Ranking antibody variants against an HTH cro/C1-type domain-containing protein

The target was an HTH cro/C1-type domain-containing protein with this sequence: MNMFNPPHPGEFIKEVFLEPYGISYRTVAAKLKVSPSTFQRLIKQQSNVTPEMALRLSKTLGRSPESWLIMQDNYNLWQAKQNLNIDEVEKLAIPV

The starting antibody Fv, with its heavy chain (HC) and light chain (LC) each numbered sequentially, was: VH: QVQLQQSGPRLVRPSQTLSLTCAISGDSITNKSVGWSWIRQSPSRGLEWLGRTNYMGIWHNKYAVSVESRITVNPDTSRNQFTLQLNSVTPEDTALYYCAREANGDRGGLYLDYWGQGTLVTVSS VL: QSALTQPASVSGSPGQSITISCTGTSSDIGRIGWVHWYQQHPDKAPKVLLYEDKNRPSGVSSRFSGSKSGNTASLTISGLQAEDQADYHCQSEGKSRREVFGGGTKLTVL

The two are predicted to dock like this:
């Protein structure tokens, strides 16, 4: 299934959970049991969701850990599609 | 065959709220593969994208910076429709308003594949 | 002020080829990524003509083709016909995933 306009997980958290409800990143970092700076890097899209962070996010904000990881992968793939000239990449010919 | 049918008042007084509705047939507003957008067109500004809502298990909204303090796009799942609300309008908000479905291409480009018929909204006393 | 620049008008005679350009600014705002093209006849909604630079939706004639070089995308219409007389709009996304349109180009078939 092709997700519409996949956001970076940090952007998603900011726009869905923080801004609409006026929740501070410090409050969420405390619930996640991570430093404010660790969480701020994620919100600023300066770090990827790791499996450990996906488990923490799932507990604190909901959604499955897999959903958080897939969101990160979809974003990274979308970025790669903007920058990679895929037409120059060749198929491997496999002898029959 | 996706169809978008618009409705709403065509005359709005300055300082009031402009409100338009877009009814969807041939698709679901909760289709996770698409977004639902409002665009307007005027002679002085051309086409101007205003904002979008999309369903990801929760609603994710994005608005044009020029209107983000005044705009709300609201889904209504029970009626399979979405609305535009633009607060505190001025004559500069006079335009032909469109709703549209927004889709990803295979490379992740975002484009508007189905459009409503358009609603000319005049803002004047 | 549009983040994407198009010529205001273009004209051509039946059977000719014409090209409409769409240029992003050098700033990060309005930078061209994937470019999409819409055809709009008078009193009608726009209709997607090309998406992701060159892809034609089902039902769009192969007379319409697209290309991109550097920060400029081009729509080419070959074998110009009277019904091609319309407004043509380019669109891309901004850095923040907010859609941006060009100013539009009026095509006149002579």
């Amino acid at each position: 299934m092709n997700m519409f306009n996949p956001p970076h997980p940090g952007e998603f958290i900011k726009e869905v959970f923080l801004e609409p409800y006026g929740i501070s990143y410090r409050t969420v970092a405390a619930k996640l049991k991570v430093s404010p700076s660790t969480f701020q890097r994620l919100i600023k899209q300066q770090s990827n969701v790791t499996p450990e962070m996906a488990l923490r996010l799932s507990k604190t904000l909901g959604r499955s850990p897999e959903s958080w990881l897939i969101m990160q992968d979809n974003y990274n793939l979308w970025q790669a599609k903007q920058n990679l000239n895929i037409d120059e990449v060749e198929k491997l010919a496999i002898p029959v | 065959q996706v169809q978008l049918q618009q409705s709403g008042p065509r005359l709005v007084r300055p300082s009031q709220t402009l409100s338009l509705t877009c009814a969807i047939s041939g698709d679901s507003i909760t289709n996770k593969s698409v977004g639902w957008s409002w665009i307007r067109q005027s002679p002085s500004r051309g086409l101007e994208w205003l904002g979008r809502t999309n369903y990801m298990g929760i609603w994710h909204n994005k608005y044009a910076v020029s209107v983000e303090s005044r705009i709300t796009v609201n889904p209504d799942t029970s009626r399979n429709q979405f609305t535009l609300q633009l607060n505190s309008v001025t004559p500069e908000d006079t335009a032909l308003y469109y709703c549209a479905r927004e889709a990803n291409g295979d490379r992740g480009g975002l484009y508007l594949d189905y459009w409503g018929q358009g609603t000319l909204v005049t803002v004047s006393s | 002020q549009s983040a994407l620049t198009q010529p205001a008008s273009v004209s051509g005679s039946p059977g000719q080829s014409i090209t409409i350009s769409c240029t992003g600014t050098s700033s990060d705002i309005g930078r061209i990524g994937w470019v999409h093209w819409y055809q709009q006849h008078p009193d009608k909604a726009p209709k997607v003509l090309l998406y992701e630079d060159k892809n034609r939706p089902s039902g769009v004639s192969s007379r319409f083709s697209g290309s991109k070089s550097g920060n400029t995308a081009s729509l080419t219409i070959s074998g110009l016909q009277a019904e091609d007389q319309a407004d043509y709009h380019c669109q891309s996304e901004g850095k923040s995933r907010r859609e941006v349109f060009g100013g539009g180009t009026k095509l006149t078939v002579l």

All structures and binding outcomes here were computed predictions, and none was backed by experiment.

The first design combined HC M56Y, HC H60Y and LC R97T, and it scored below the starting parent. In that parent, HC Met56 lay against target Met3, Pro7 and Phe12, and HC His60 touched target Pro7 and Val16 while hydrogen-bonding to Glu15. LC Arg97 hydrogen-bonded to target Asn5 and the Pro6 backbone and rested on Trp78. The variant could not be placed reliably, and no single substitution could be blamed.

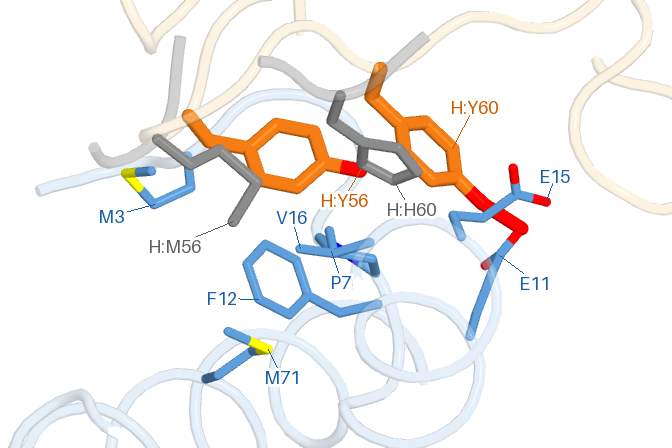
HC M56Y and H60Y, with old side chains in gray, new ones in orange, and target Met3, Pro7, Glu11, Phe12, Glu15, Val16 and Met71 in blue. Dashes in these pictures mark polar contacts in a single prediction; the text follows the consensus of the predictions, so the two can differ.

With HC G35L, I58L and L110T together, predicted binding was far weaker. In the parent, HC Gly35 grazed target Phe4, HC Ile58 met target Phe12 and Val16, and HC Leu110 leaned on target Phe4 and Asn5. Two of the substitutions thus bordered the same aromatic side chain, but the complex was too uncertain to show what had been disturbed.

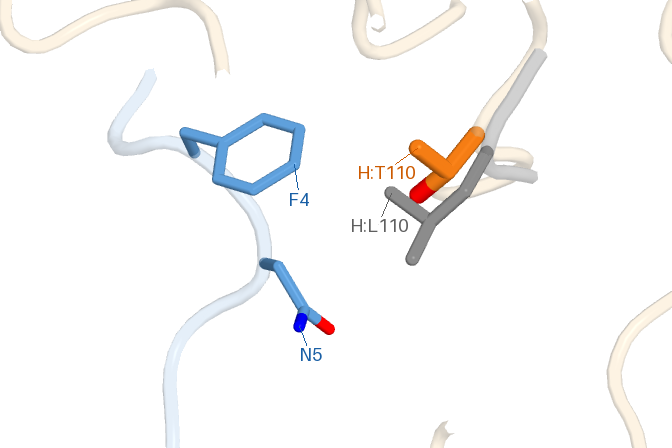
HC L110T, overlaid on the parent's pose, with target Phe4 and Asn5.

HC K32T scored about level with the parent and was not kept. Lysine and threonine at this CDR-H1 position made the same backbone-to-backbone hydrogen bond with target Phe4. Such a bond uses no side-chain atoms, which probably explained the tolerance.

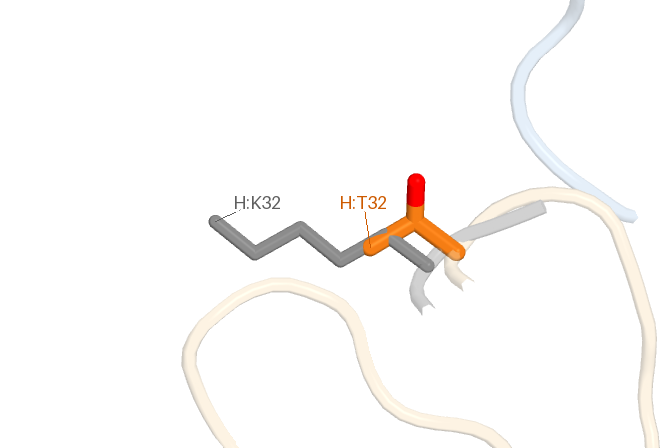
HC K32T, with no target residue near enough to be drawn.

The combination of HC S33Y, H60Y and D106L left predicted binding about the same, so the parent stayed. HC Tyr33 traded serine's hydrogen bond to the target Asn2 backbone for packing along Met1, Asn2 and Met3. HC Tyr60 still reached target Pro7 and Glu15 but not Val16, and HC Leu106 only skimmed the surface. Elsewhere, LC Trp34 gained packing on target Gln82, while HC Asn104 lost its packing on target Phe4, as did LC Arg97 on target Trp78. Gains and losses may have cancelled.

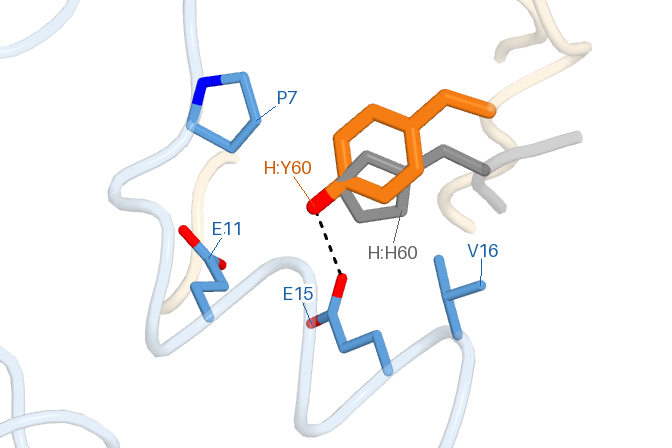
HC H60Y beside target Pro7, Glu11, Glu15 and Val16.

HC M56D was inferior by the score. Methionine had supplied a flexible, nonpolar side chain to the patch formed by target Met3, Pro7 and Phe12, while its backbone hydrogen-bonded to target Arg63. No dependable binding mode emerged for aspartate, but a short, charged side chain would plausibly cover that patch poorly and be costly to remove from water.

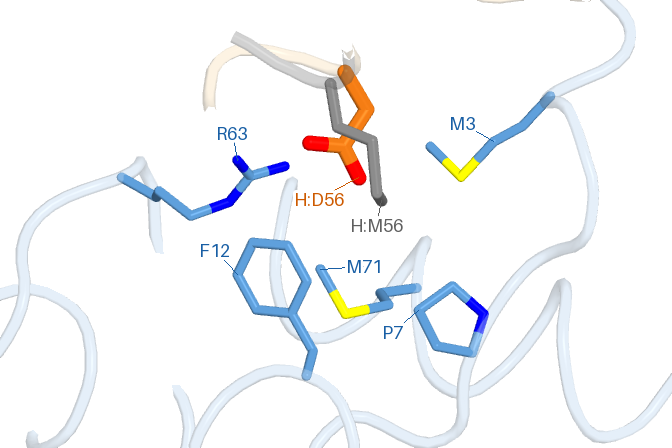
HC M56D, overlaid on the parent's pose, with target Met3, Pro7, Phe12, Arg63 and Met71.

HC I58V made little difference to the score and was not adopted. Valine, one carbon smaller than isoleucine, stayed on target Phe12 but no longer reached Val16. That suggested the Val16 contact was dispensable at this CDR-H2 position.

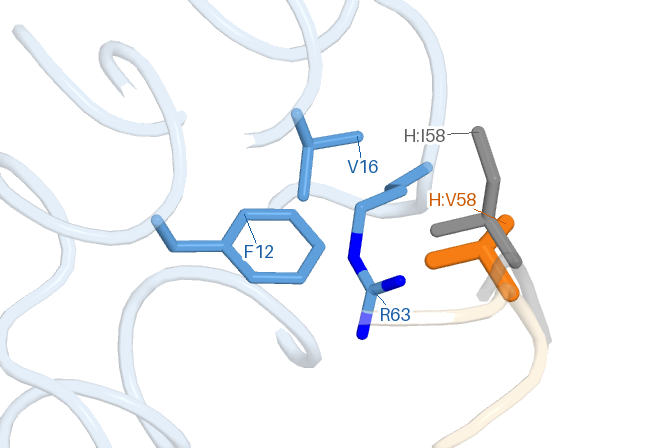
HC I58V with target Phe12, Val16 and Arg63.

The next design carried HC H60Y, LC E93Q and LC S96N, and it scored above the parent. HC Tyr60 preserved histidine's contacts with target Pro7, Val16 and Glu15, and its larger ring also reached Phe12. In CDR-L3, Glu93 had only brushed target Trp78, whereas Gln93, whose neutral amide can both donate and accept, hydrogen-bonded to target Asn5. LC Asn96 came marginally within reach of target Glu11, where serine had made no lasting contact. The credit could not be divided, and all three substitutions passed into the new parent.

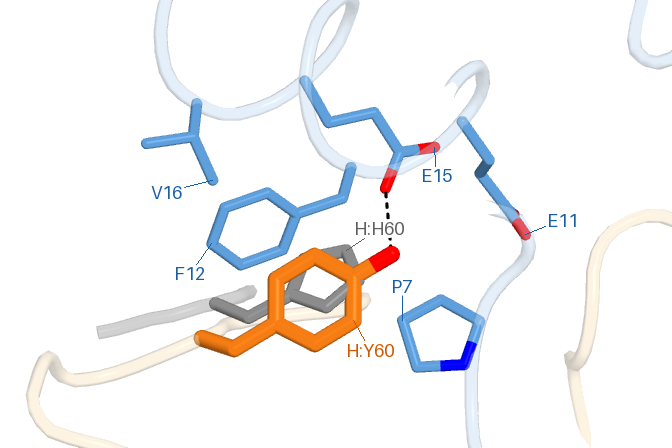
HC H60Y among target Pro7, Glu11, Phe12, Glu15 and Val16.

HC G35L, now tried alone, was expected to reduce affinity greatly. Glycine had made only glancing contact with target Phe4, yet its lack of a side chain may have left necessary room for that ring or for neighboring antibody residues. Crowding remained an inference, since the leucine variant had no trustworthy placement.

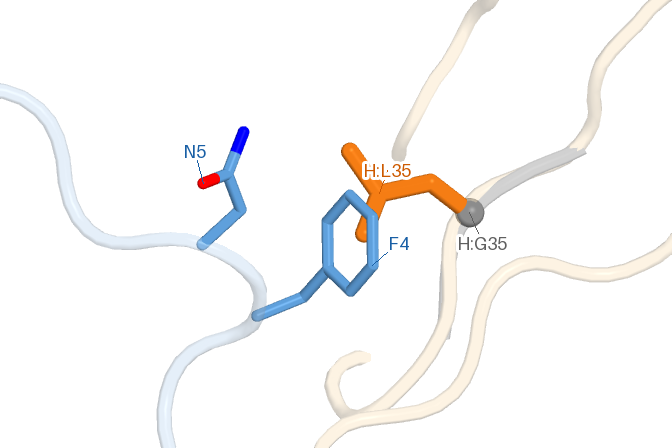
HC G35L, overlaid on the parent's pose, with target Phe4 and Asn5.

LC R97A scored far below the parent. This CDR-L3 arginine had hydrogen-bonded to target Asn5 and to the backbone of Asn5 and Pro6, while lying against Asn5, Pro7 and Trp78. The alanine complex was not modelled with confidence, but a methyl group offers neither arginine's reach nor its hydrogen-bond donors, which likely accounted for the drop.

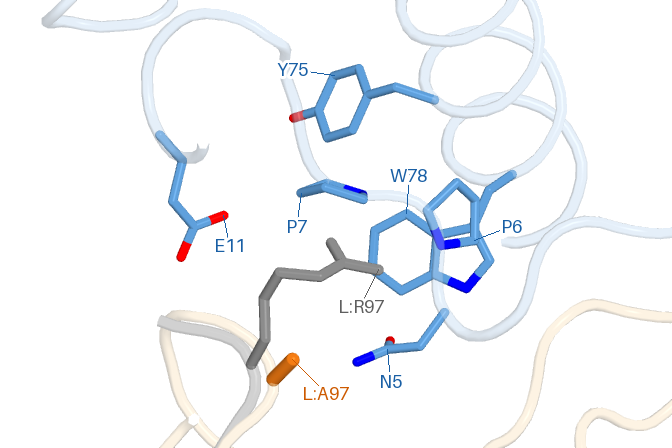
LC R97A, overlaid on the parent's pose, with target Asn5, Pro6, Pro7, Glu11, Tyr75 and Trp78.

For LC Q93Y, predicted binding was much weaker. Tyrosine hydrogen-bonded to target Asn5, as glutamine had, and added packing against Trp78, so the contacts did not explain the result. An added contact was no guarantee of a higher score.

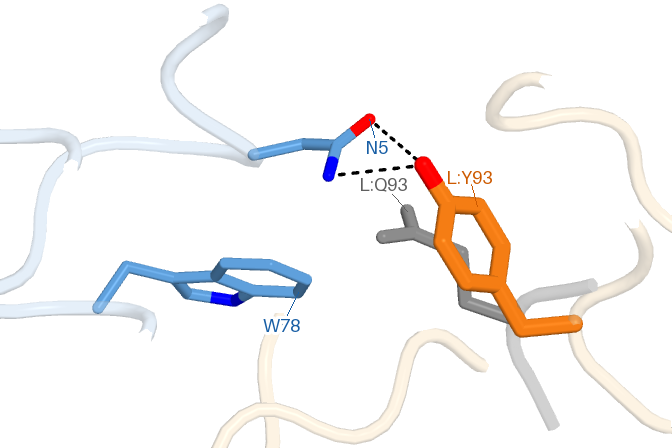
LC Q93Y with target Asn5 and Trp78.

A design with HC K32M, LC R31S and LC R97L was far inferior by the score. HC Lys32 had engaged target Phe4 through its backbone, and LC Arg31 had had no consistent partner on the target. Losing the LC Arg97 network was the likeliest cause, given the alanine result, though the substitutions were not separated and the variant's position on the target was uncertain.

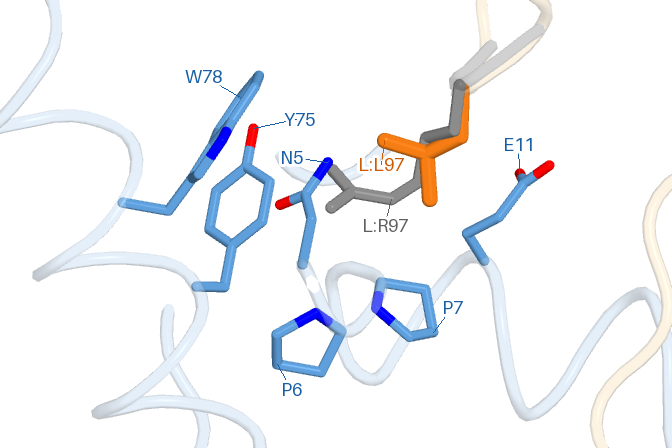
LC R97L with target Asn5, Pro6, Pro7, Glu11, Tyr75 and Trp78.

HC G35D scored far below the parent and yielded no reliable complex. Both a nonpolar and a charged replacement had now fared badly beside target Phe4. This pointed to a need for glycine's small size or backbone flexibility more than to any preference in polarity.

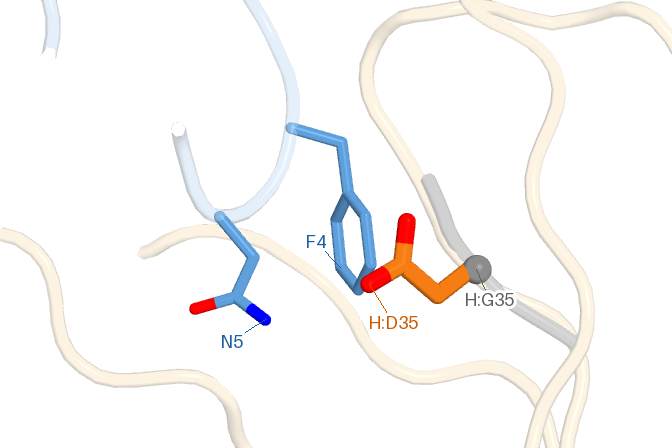
HC G35D, overlaid on the parent's pose, with target Phe4 and Asn5.

LC R97I was expected to reduce affinity sharply. Of arginine's hydrogen bonds and packing, only a faint touch on target Asn5 remained. HC Met56, Ile58 and Tyr60 all lost their packing on target Phe12, suggesting that the whole antibody had shifted. New hydrogen bonds from HC Asn54 to the target Phe4 backbone and from HC Asp106 to target Asn2 apparently did not compensate, nor did HC Tyr60 settling against target Glu11.

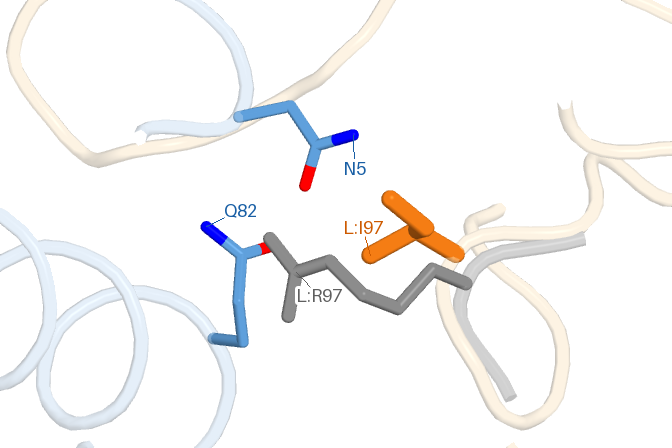
LC R97I, with the parent overlaid on the variant's pose, near target Asn5 and Gln82.

HC L110V gave stronger predicted binding, and this design became the parent. In CDR-H3, valine sat against target Phe4 and Asn5 just as leucine had, and LC Trp34 regained a hydrogen bond to target Gln82 that had been present at the start. The shorter nonpolar side chain may have let the surfaces fit more comfortably, although the local contacts showed no clear reason.

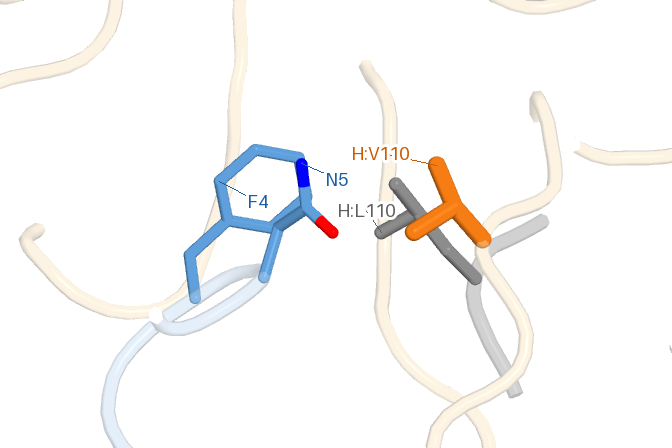
HC L110V beside target Phe4 and Asn5.

HC N104K scored below this parent. The CDR-H3 asparagine had packed against target Phe4 and hydrogen-bonded to the Asn5 backbone, while lysine touched target Asn2 and Phe4 without that bond. HC Lys32 also lost its backbone bond to target Phe4, and LC Arg97 lost a salt bridge to target Glu11 while gaining a bond to the Asn5 backbone. A compact amide seemed to suit this stretch of main chain better than a long, charged side chain.

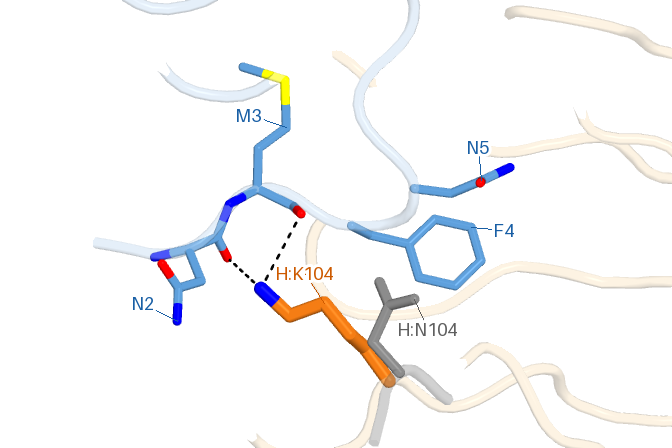
HC N104K with target Asn2, Met3, Phe4 and Asn5.

On its own, LC R97L made predicted binding far weaker. Leucine still lay against target Asn5 and Pro7, but gave up the hydrogen bonds to Asn5 and Pro6, the Glu11 salt bridge and the Trp78 contact. The bonds from HC Met56 to target Arg63 and from LC Trp34 to target Gln82 also disappeared. Taken with alanine and isoleucine, this implied that nonpolar packing could not replace arginine's long, charged, hydrogen-bonding side chain.

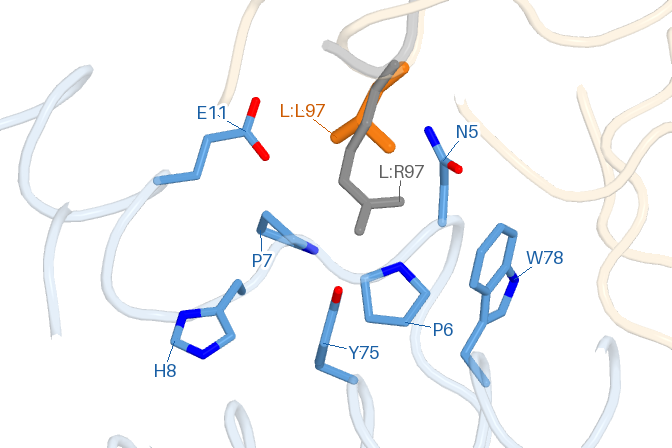
LC R97L with target Asn5, Pro6, Pro7, His8, Glu11, Tyr75 and Trp78.

HC R107Y was comparable to the parent by the score and was not carried forward. Tyrosine retained the backbone hydrogen bond to target Gln82 and the packing on Ile86, but lost the salt bridge with Asp87. That charge pair may have contributed little, as often happens when water competes for both partners.

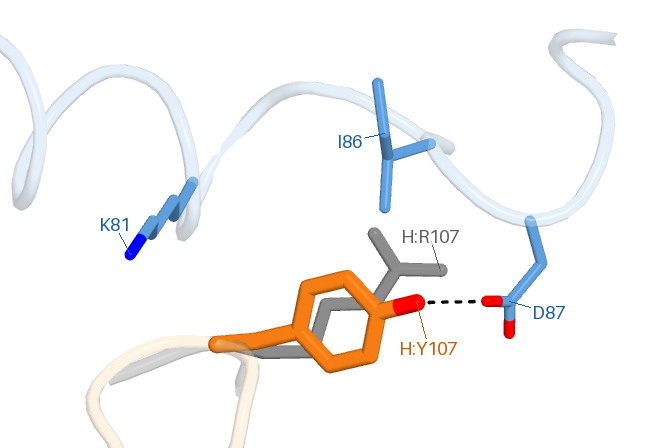
HC R107Y near target Lys81, Ile86 and Asp87.

LC W34N was superior by the score and was kept. The framework tryptophan had hydrogen-bonded to target Gln82, which asparagine scarcely reached. The gains appeared in CDR-H3, where HC Asn104 bonded to the target Met3 backbone and both HC Asn104 and Val110 packed against target Trp78, although HC Gly108 lost its backbone bond to that residue. Removing the bulky ring may have allowed the loop to sit more snugly.

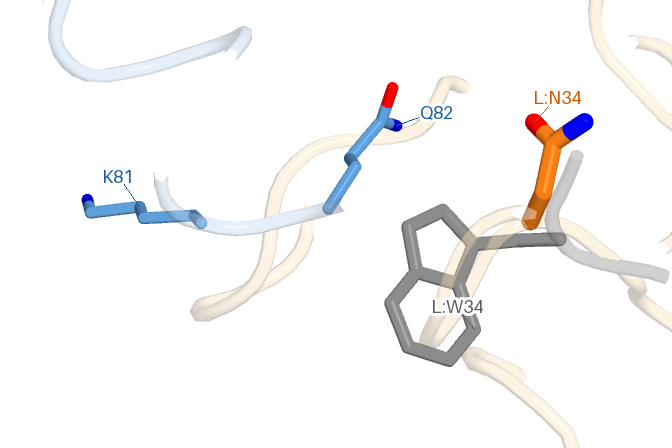
LC W34N beside target Lys81 and Gln82.

That design was the best overall and scored far above the start. It carried HC H60Y and L110V with LC W34N, E93Q and S96N, giving this sequence: VH: QVQLQQSGPRLVRPSQTLSLTCAISGDSITNKSVGWSWIRQSPSRGLEWLGRTNYMGIWYNKYAVSVESRITVNPDTSRNQFTLQLNSVTPEDTALYYCAREANGDRGGVYLDYWGQGTLVTVSS VL: QSALTQPASVSGSPGQSITISCTGTSSDIGRIGNVHWYQQHPDKAPKVLLYEDKNRPSGVSSRFSGSKSGNTASLTISGLQAEDQADYHCQSQGKNRREVFGGGTKLTVL

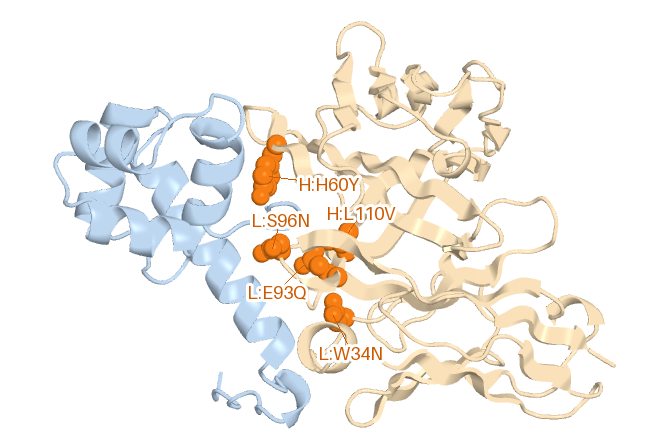
The whole final complex, with the target in pale blue, the antibody in pale orange and side chains that differ from the start as orange spheres.

The predictions favored a binder that enclosed the target's N-terminal loop and covered the adjacent helix. In the confidently modelled final interface, HC Arg52, Asn54, Glu102, Asn104 and Val110 surrounded target Phe4. The preferred residues in this region were glycine at HC 35, a small amide that could bond to target backbone at HC 104, and compact, nonpolar valine at HC 110. Target Met3, Pro7, Phe12 and Val16 suited the nonpolar and aromatic surface of HC Met56, Ile58 and Tyr60, with valine tolerated at HC 58, though tyrosine was never tested alone.

Among polar contacts, the predictions most clearly favored arginine at LC 97, which ended up against target Pro7, bonded to the Pro6 backbone and paired with Glu11. LC Gln93 supplied an amide for target Asn5. HC Lys62 paired with target Glu11 and Glu15, and LC Arg31 and Ile32 held the region around target Gln82, although none of these three was varied alone. The side chains at HC 32 and 107 each tolerated a replacement.

Finally, the predictions favored a smaller residue than tryptophan at LC 34. They argued against adding a side chain at HC 35, placing aspartate on the nonpolar patch at HC 56, lysine at HC 104 or tyrosine at LC 93, and exchanging LC Arg97 for a nonpolar residue.